Scientist: The target is a putative antitoxin of the TIGR02293 family, from Rhodospirillales: MQDVWSEALRHLGGPTAAGPGGVAEAVRRGLPHDAVDRLERDGFTAAELDRLVLPARTYRHRRQRDEALTPAESERALRVAMIAALAEDTFGTAEKAHRWLRRPLARFDGRTPLDMLDTEIGGRAVEDLLHAIGHGLLA

The starting binder is a nanobody, numbered sequentially rather than by an antibody scheme: QVQLQESGGGLVQPGGSLRLSCAASGSISSFTLVGWYRQPPGKQREWVATINSAGYTNYADSVKGRFAISRDNAKNTVYLQMNDLKPEDTAVYYCNALSVDEDSWGQGTQVTVSS

Computed backbone of the complex, before any changes:
Amino acid sequence: MQDVWSEALRHLGGPTAAGPGGVAEAVRRGLPHDAVDRLERDGFTAAELDRLVLPARTYRHRRQRDEALTPAESERALRVAMIAALAEDTFGTAEKAHRWLRRPLARFDGRTPLDMLDTEIGGRAVEDLLHAIGHGLLA
Amino acid sequence: QVQLQESGGGLVQPGGSLRLSCAASGSISSFTLVGWYRQPPGKQREWVATINSAGYTNYADSVKGRFAISRDNAKNTVYLQMNDLKPEDTAVYYCNALSVDEDSWGQGTQVTVSS
């Protein structure tokens, strides 16, 4: 798989990056605040993004002052975009991906894959599951 | 919702073998991932093996080389061949079938490895 993180970065309005070093550098500089609007256009609700990326009040301040997201906010935005892209590749359409992301799963103790993205470890678990479904490389 | 029924559990001595079956009430070809999980006594449920719709398999490190998952779409059945069984393999084994719209689990079958 070509670098899913680089594709997610570009999708969120970040620079074209070669490899993990380039993605890390872009995150360190911070993504444009427009990244949040791009995620909304992908079909994530404001309530979901408030929980997963940054509070809505904080986003208003970023937008009003034309400020980039912090590195932490940028990483969280990038994680959402990466998982959504991987889910779309796995299930074939964005519609199926977004439906699955909101399905409570017993393996997650009734949480949805989207709910799991509030932590790095949860994001890893979702990524591993998607790989097991699509490629069988990790479980 | 598809119904899953495990069978093939039982009591076996260390070093022995068992083959578990998971029969589905409907087509398993529509499920993107089918697998086996187990819950040892007093522990949380843990992943054992999965097989995706293309037949690609994955295994937990603790069972690699000893267990083999397979599927027979014509019979709507998934199998877990367990060889060289050890006391730590003692658990209730559950079958799971996952699709975009479904996360189905069986009722479990007991495997006990004891001398």
């Amino acid at each position: 798989m070509q670098d899913v993180w680089s594709e997610a970065l570009r999708h969120l309005g970040g620079p074209t990056a070669a490899g993990p070093g380039g993605v890390a550098e872009a995150v360190r500089r911070g993504l444009p605040h427009d990244a949040v609007d791009r995620l909304e256009r992908d079909g994530f609700t404001a309530a979901e993004l408030d929980r997963l990326v940054l509070p809505a009040r904080t986003y208003r301040h970023r937008r009003q002052r034309d400020e980039a997201l912090t590195p932490a906010e940028s990483e969280r935005a990038l994680r959402v975009a990466m998982i959504a892209a991987l889910a779309e590749d796995t299930f074939g359409t964005a519609e199926k991906a977004h439906r699955w992301l909101r399905r409570p799963l017993a393996r997650f103790d009734g949480r949805t894959p989207l709910d799991m993205l509030d932590t790095e470890i949860g994001g890893r678990a979702v990524e591993d599951l998607l790989h097991a479904i699509g490629h069988g490389l990790l479980a | 919702q598809v119904q899953l029924q495990e069978s093939g559990g039982g009591l076996v001595q260390p070093g022995g073998s068992l083959r578990l079956s998971c029969a589905a009430s409907g087509s398993i070809s529509s499920f993107t991932l089918v697998g086996w999980y187990r819950q040892p006594p007093g522990k949380q449920r843990e992943w054992v093996a999965t097989i995706n719709s293309a037949g690609y398999t994955n295994y937990a490190d603790s069972v690699k080389g000893r267990f083999a998952i397979s599927r027979d779409n014509a019979k709507n059945t998934v199998y877990l061949q367990m060889n060289d069984l050890k006391p730590e393999d003692t658990a209730v084994y559950y079958c799971n079938a996952l699709s975009v719209d479904e996360d189905s689990w069986g009722q479990g079958t007991q495997v006990t490895v004891s001398s």

Where do they meet?

Colleague: The target offers hydrophobic helical surfaces at F91, W100, L129, A132 and I133, a loop through H135 and G136, and a basic stretch carrying K96, R99, R103 and R107. All three CDRs and some framework residues reach this site. Every structure here, and every gain, loss or lack of effect, is estimated by computation rather than measured.

Scientist: What happens with L33D+Y56H+S99R?

Colleague: In the binder, L33 of CDR1 rests against target A132 and I133, Y56 of CDR2 covers target H135 and G136, and S99 of CDR3 grazes target W100. The variant scores far below the start and has no reliable placement. A charge against hydrophobic surface may be costly, though the swaps cannot be separated.

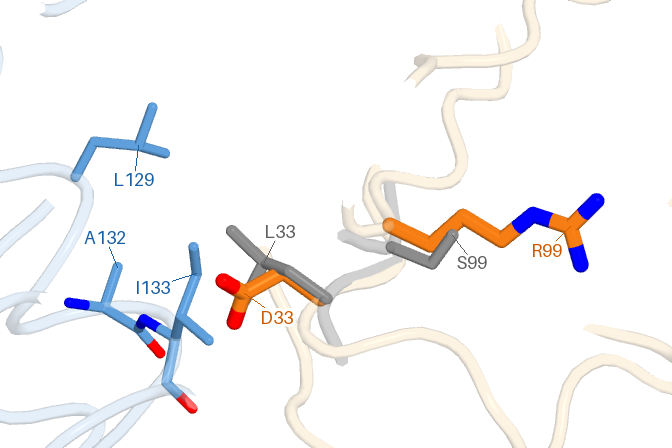
L33D and S99R laid onto the earlier pose, with old side chains gray, new ones orange, and target L129, A132 and I133 blue. Here and below, any dashes link polar atoms that lie close in one sampled model; only those that persist from model to model count as bonds in the text.

Scientist: And N52S+T57I+L98F?

Colleague: Binder N52 lies against target I133 and hydrogen-bonds to its backbone, T57 skims target G136, and L98 meets target L129. The combination is predicted to be very damaging. No clear binding mode emerges; serine may be too short for that bond, or phenylalanine too bulky.

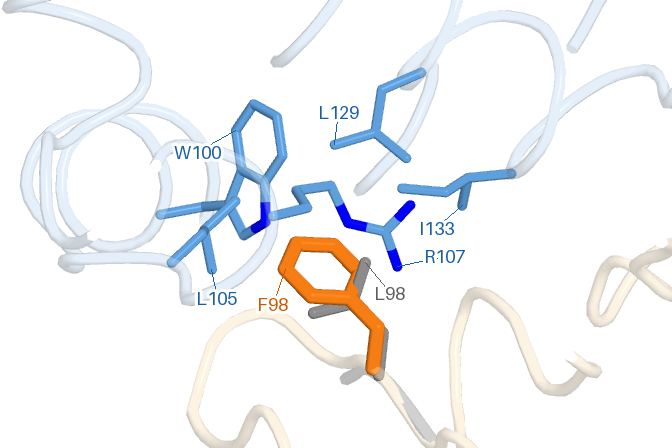
L98F overlaid on the earlier pose, near target W100, L105, R107, L129 and I133.

Scientist: How about Y56V+S99H+D101G?

Colleague: Besides the tyrosine on the target loop and the lightly engaged serine, this replaces binder D101, which forms salt bridges with target R99 and R103. It scores far below the start, with its position uncertain. Removing an acid from between arginines plausibly contributes.

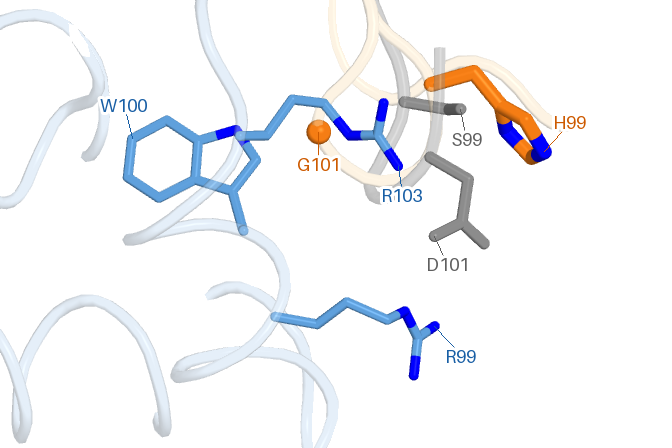
D101G and S99H on the earlier pose, with target R99, W100 and R103.

Scientist: What does Y56R do alone?

Colleague: It replaces the ring lying on target H135 and G136, and is predicted to be harmful. The arginine's contacts cannot be read reliably, but I infer that a flat aromatic face suits this loop better than a flexible, charged chain.

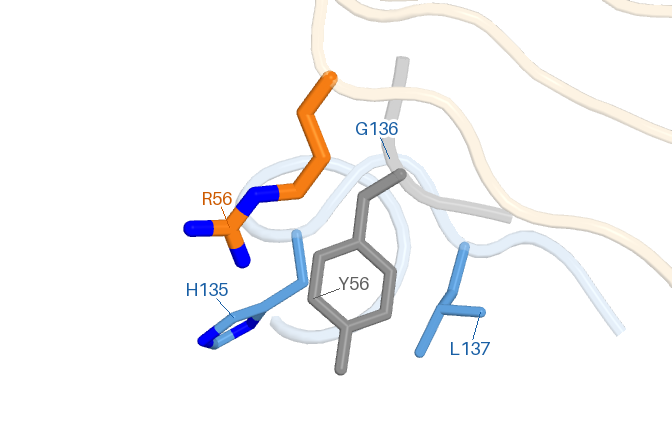
Y56R beside target H135, G136 and L137.

Scientist: And Y56H+S99M+D103N?

Colleague: Binder Y56 and S99 change again, along with D103, which touches target L105 and hydrogen-bonds to the backbone of target A106. This scores far below the start. Without a dependable complex, the contacts cannot say why.

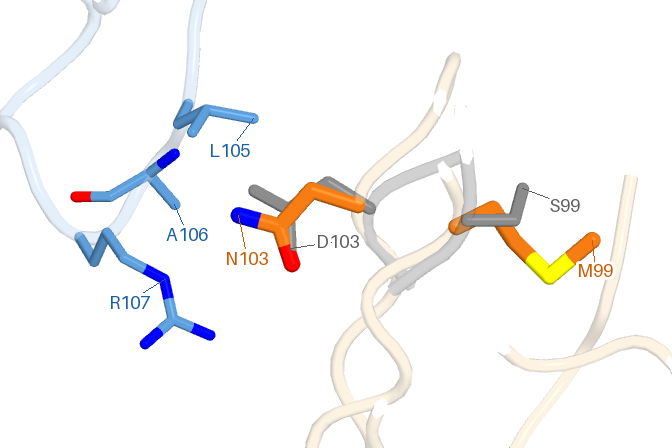
D103N and S99M on the earlier pose, with target L105, A106 and R107.

Scientist: What about V34L?

Colleague: Binder V34, in CDR1, has no consistent contact with the target. The swap is predicted to be helpful, and this variant becomes the running best. Leucine makes no consistent contact either, so the interface doesn't explain the gain. Perhaps it fills the nanobody's interior better and steadies CDR1.

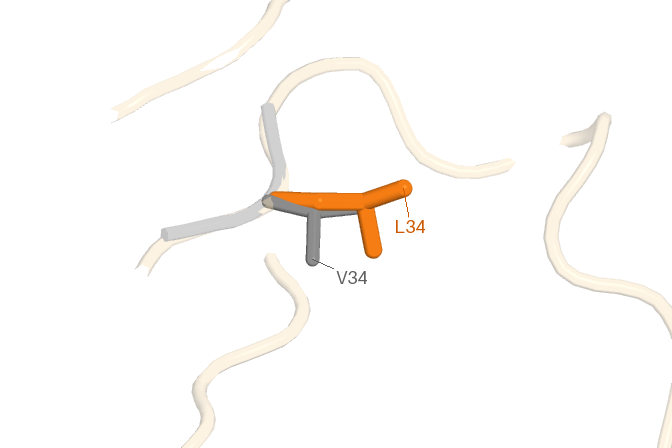
V34L, with no target residue close enough to draw.

Scientist: With L34 carried forward, how does L98V+V100E+D103V fare?

Colleague: Binder V100 nestles against target F91 and K96, its backbone bonding to target R103, while binder L98 and D103 touch target L129 and L105, respectively. The variant is predicted to be severely harmful and lacks a convincing placement. Glutamate may be a poor partner for the ring of target F91, despite the nearby lysine.

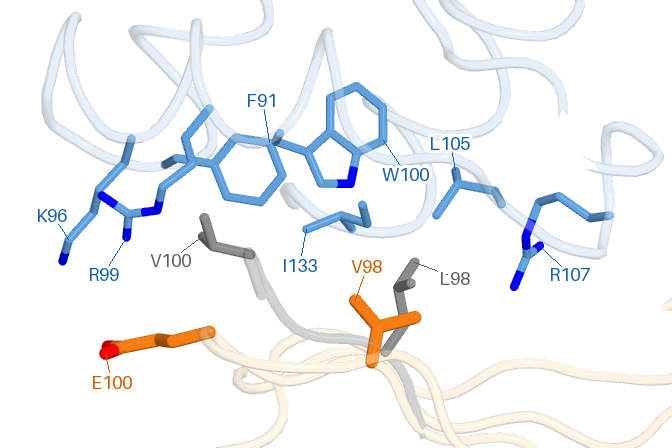
V100E and L98V on the earlier pose, with target residues including F91, K96 and L105.

Scientist: And Y56M+N96W+D101P?

Colleague: Binder Y56 covers the target loop, N96 hydrogen-bonds to target R107, and D101 pairs with target R99 while its backbone bonds to target R103. The result scores far below the running best. Its geometry is unresolved, but tryptophan could crowd the interface and proline could distort CDR3.

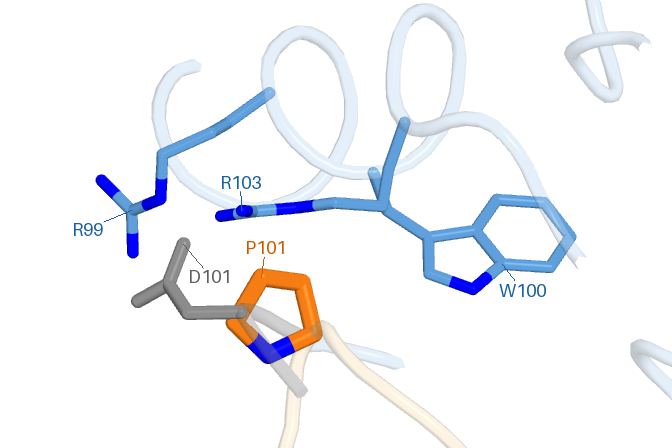
D101P near target R99, W100 and R103.

Scientist: What of L33I+N58L+D101W?

Colleague: Binder L33 sits on target A132 and I133, N58 brushes target A132, and D101 holds its salt bridge. Changing them together is predicted to be highly damaging, leaving no trustworthy arrangement. Losing the acid may matter, as may isoleucine's different branching.

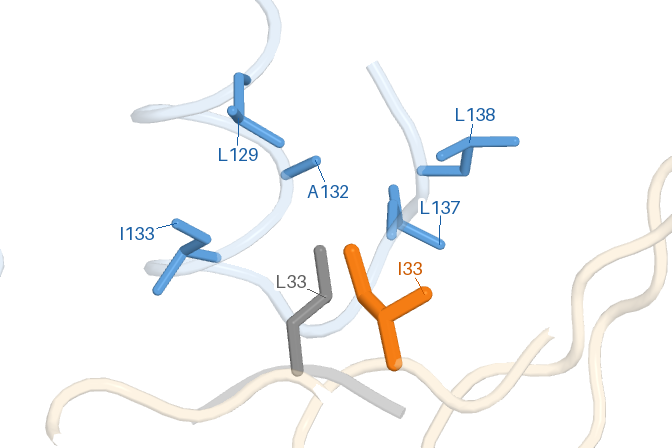
L33I among target L129, A132, I133, L137 and L138.

Scientist: How does L98E+V100I+E102K do?

Colleague: These all lie in CDR3, where L98 contacts target L129, V100 contacts target F91 and K96, and E102 just reaches target R103. The variant scores far above the running best and takes its place.

Binder I100 keeps valine's contacts and adds target W100, suggesting that the extra carbon fills this aromatic patch better. Binder E98 and K102 only graze target R103. The interface also shifts: binder Y37, W47 and A54 gain contact with target A106, R107 and G136, respectively. Meanwhile binder T32 loosens from target I133, L33 leaves target A132, and Y37 loses a hydrogen bond to target R107. No single swap can take the credit.

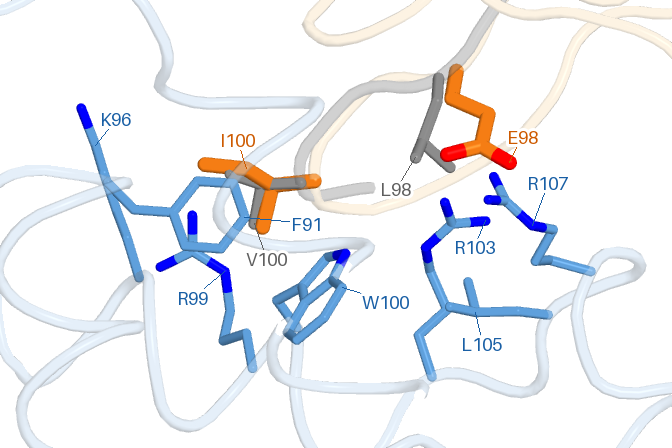
V100I and L98E with target residues including F91, K96, W100 and R103.

Scientist: Building on that, what about T32I+T50A+D103A?

Colleague: Binder T32 now only skims target F91 and I133, T50 brushes target R107, and D103 forms a salt bridge with target R103. The set is predicted to be advantageous and joins the running best.

Binder I32 settles against target F91 and I133, a likely better match for a nonpolar side chain. Both alanines make only slight contact, and binder E98 takes over the salt bridge to target R103, which may offset removing the aspartate. The individual contributions remain unknown.

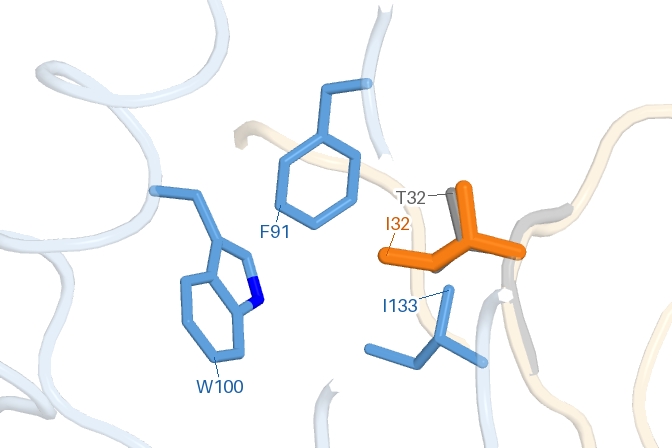
T32I beside target F91, W100 and I133.

Scientist: And N58M+I100M+A103Q?

Colleague: Binder I100 fits against target F91, K96 and W100, while N58 and A103 lightly touch target A132 and R103, respectively. This scores below the running best. Binder M58 gains packing with target A132, and Q103 bonds to the backbone of target A106. However, binder M100 loses target W100, and both the E98 salt bridge and a backbone bond from binder S99 to target R103 disappear. Those losses seem to outweigh the additions.

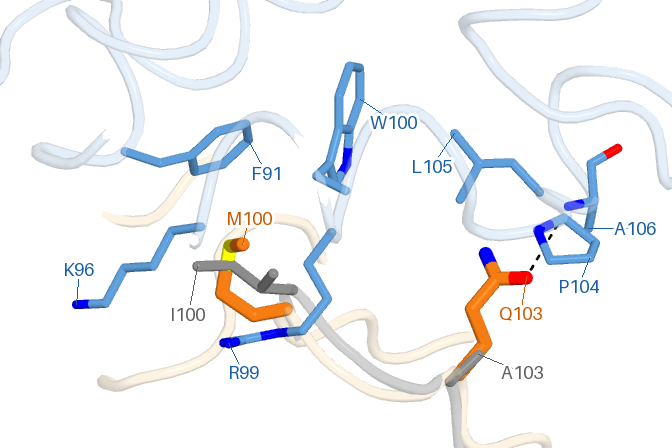
I100M and A103Q with target residues including F91, W100 and A106.

Scientist: What happens with L33N+N52F+Y56L?

Colleague: Binder L33 leans on target I133, N52 now bonds to the backbone of target A132, I133 and H135, and Y56 lies over target A132 and H135. The variant is predicted to be strongly harmful, with no settled binding mode. Phenylalanine's side chain cannot supply those hydrogen bonds, which is one possible cause.

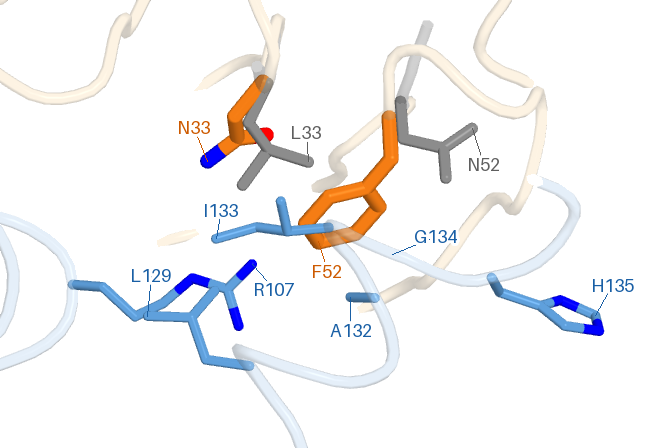
N52F and L33N on the earlier pose, with target residues including A132, I133 and H135.

Scientist: And L33Y+S53P+Y56S?

Colleague: The same leucine and tyrosine change, plus binder S53, which grazes target L137. It scores far below the running best and cannot be placed reliably. Crowding at binder position 33, a constrained CDR2 or the missing ring at 56 could each contribute.

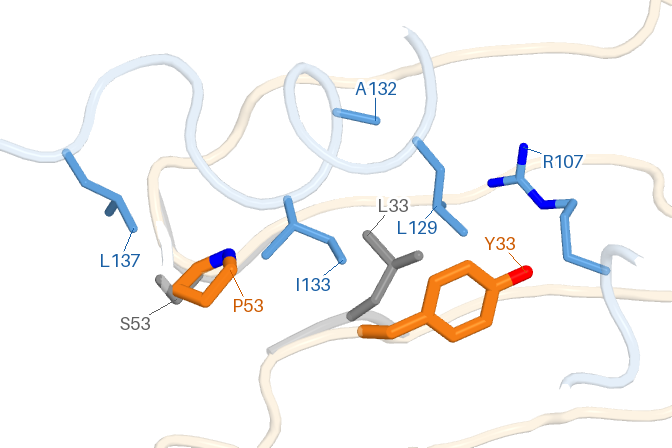
L33Y and S53P on the earlier pose, with target residues including A132, I133 and L137.

Scientist: How about S53H+S99K+D101Y?

Colleague: Binder S53 borders target L137, the S99 backbone bonds to target R103, and D101 pairs with target R99. These swaps are predicted to be very damaging. The new contacts are uncertain, but adding lysine while removing an acid probably suits the target's arginines poorly.

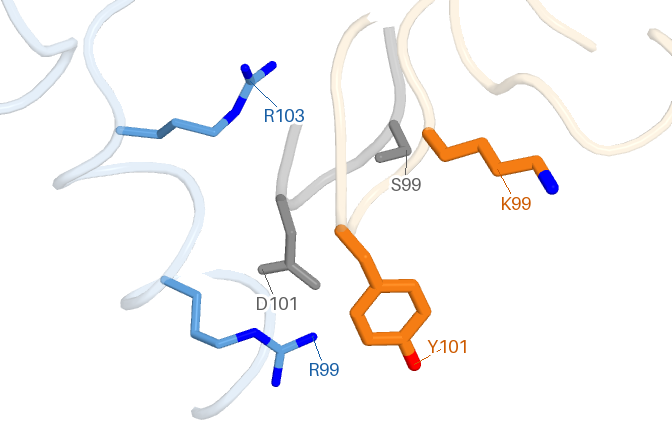
D101Y and S99K on the earlier pose, near target R99 and R103.

Scientist: What does Y56L+I100F+K102R do?

Colleague: Binder Y56 covers target A132 and H135, I100 occupies the aromatic patch, and K102 skims target R103. The variant scores below the running best. Binder L56 merely brushes target H131, F100 trades target W100 for R99, and R102 makes a backbone bond to target R103. Binder I32 also loses its packing on target F91, while N52 loses its packing on target I133 and its bond to target H135. The larger ring at 100, or the missing one at 56, may unseat neighbouring loops.

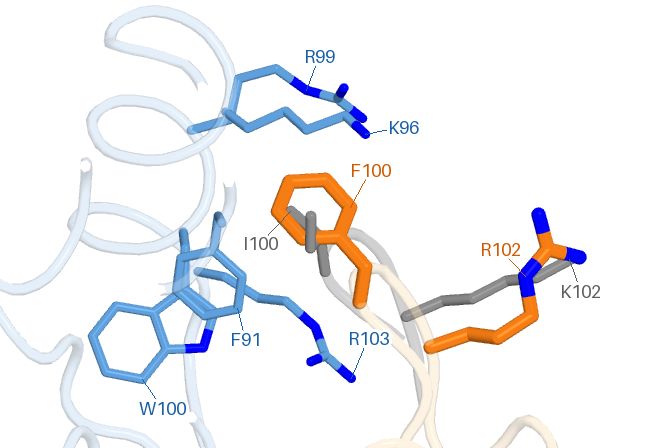
I100F and K102R with target F91, K96, R99, W100 and R103.

Scientist: Which design comes out best overall?

Colleague: The one carrying T32I+V34L+T50A+L98E+V100I+E102K+D103A, which scores far above the start and has a confidently predicted interface: QVQLQESGGGLVQPGGSLRLSCAASGSISSFILLGWYRQPPGKQREWVAAINSAGYTNYADSVKGRFAISRDNAKNTVYLQMNDLKPEDTAVYYCNAESIDKASWGQGTQVTVSS

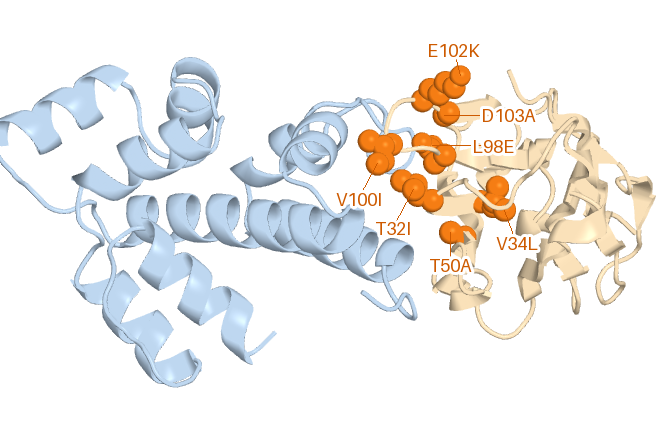
The final complex, with the target pale blue, the binder pale orange and side chains differing from the start as orange spheres.

Scientist: So what does this target want from a binder?

Colleague: The predictions favor medium-sized aliphatic side chains on its hydrophobic surface: binder I100 against target F91, K96 and W100, I32 spanning target F91 and I133, and L33 on target I133. They favor acids facing its arginines, with binder E98 at target R103 and D101 at target R99, supported by CDR3 backbone bonds to target R103.

In CDR2, they favor the small amide of N52 bonding to the target backbone, and the ring of Y56 over target A132 and H135. Framework aromatics Y37, W47 and W105 cover target A106 and R107. Away from the interface, leucine is preferred to valine at binder position 34.

They argue against replacing binder Y56 or D101, putting polar or bulky residues at 33, or using glutamate, methionine or phenylalanine at 100. Only V34L and Y56R appear alone, so the other preferences are inferences from grouped swaps and modelled contacts.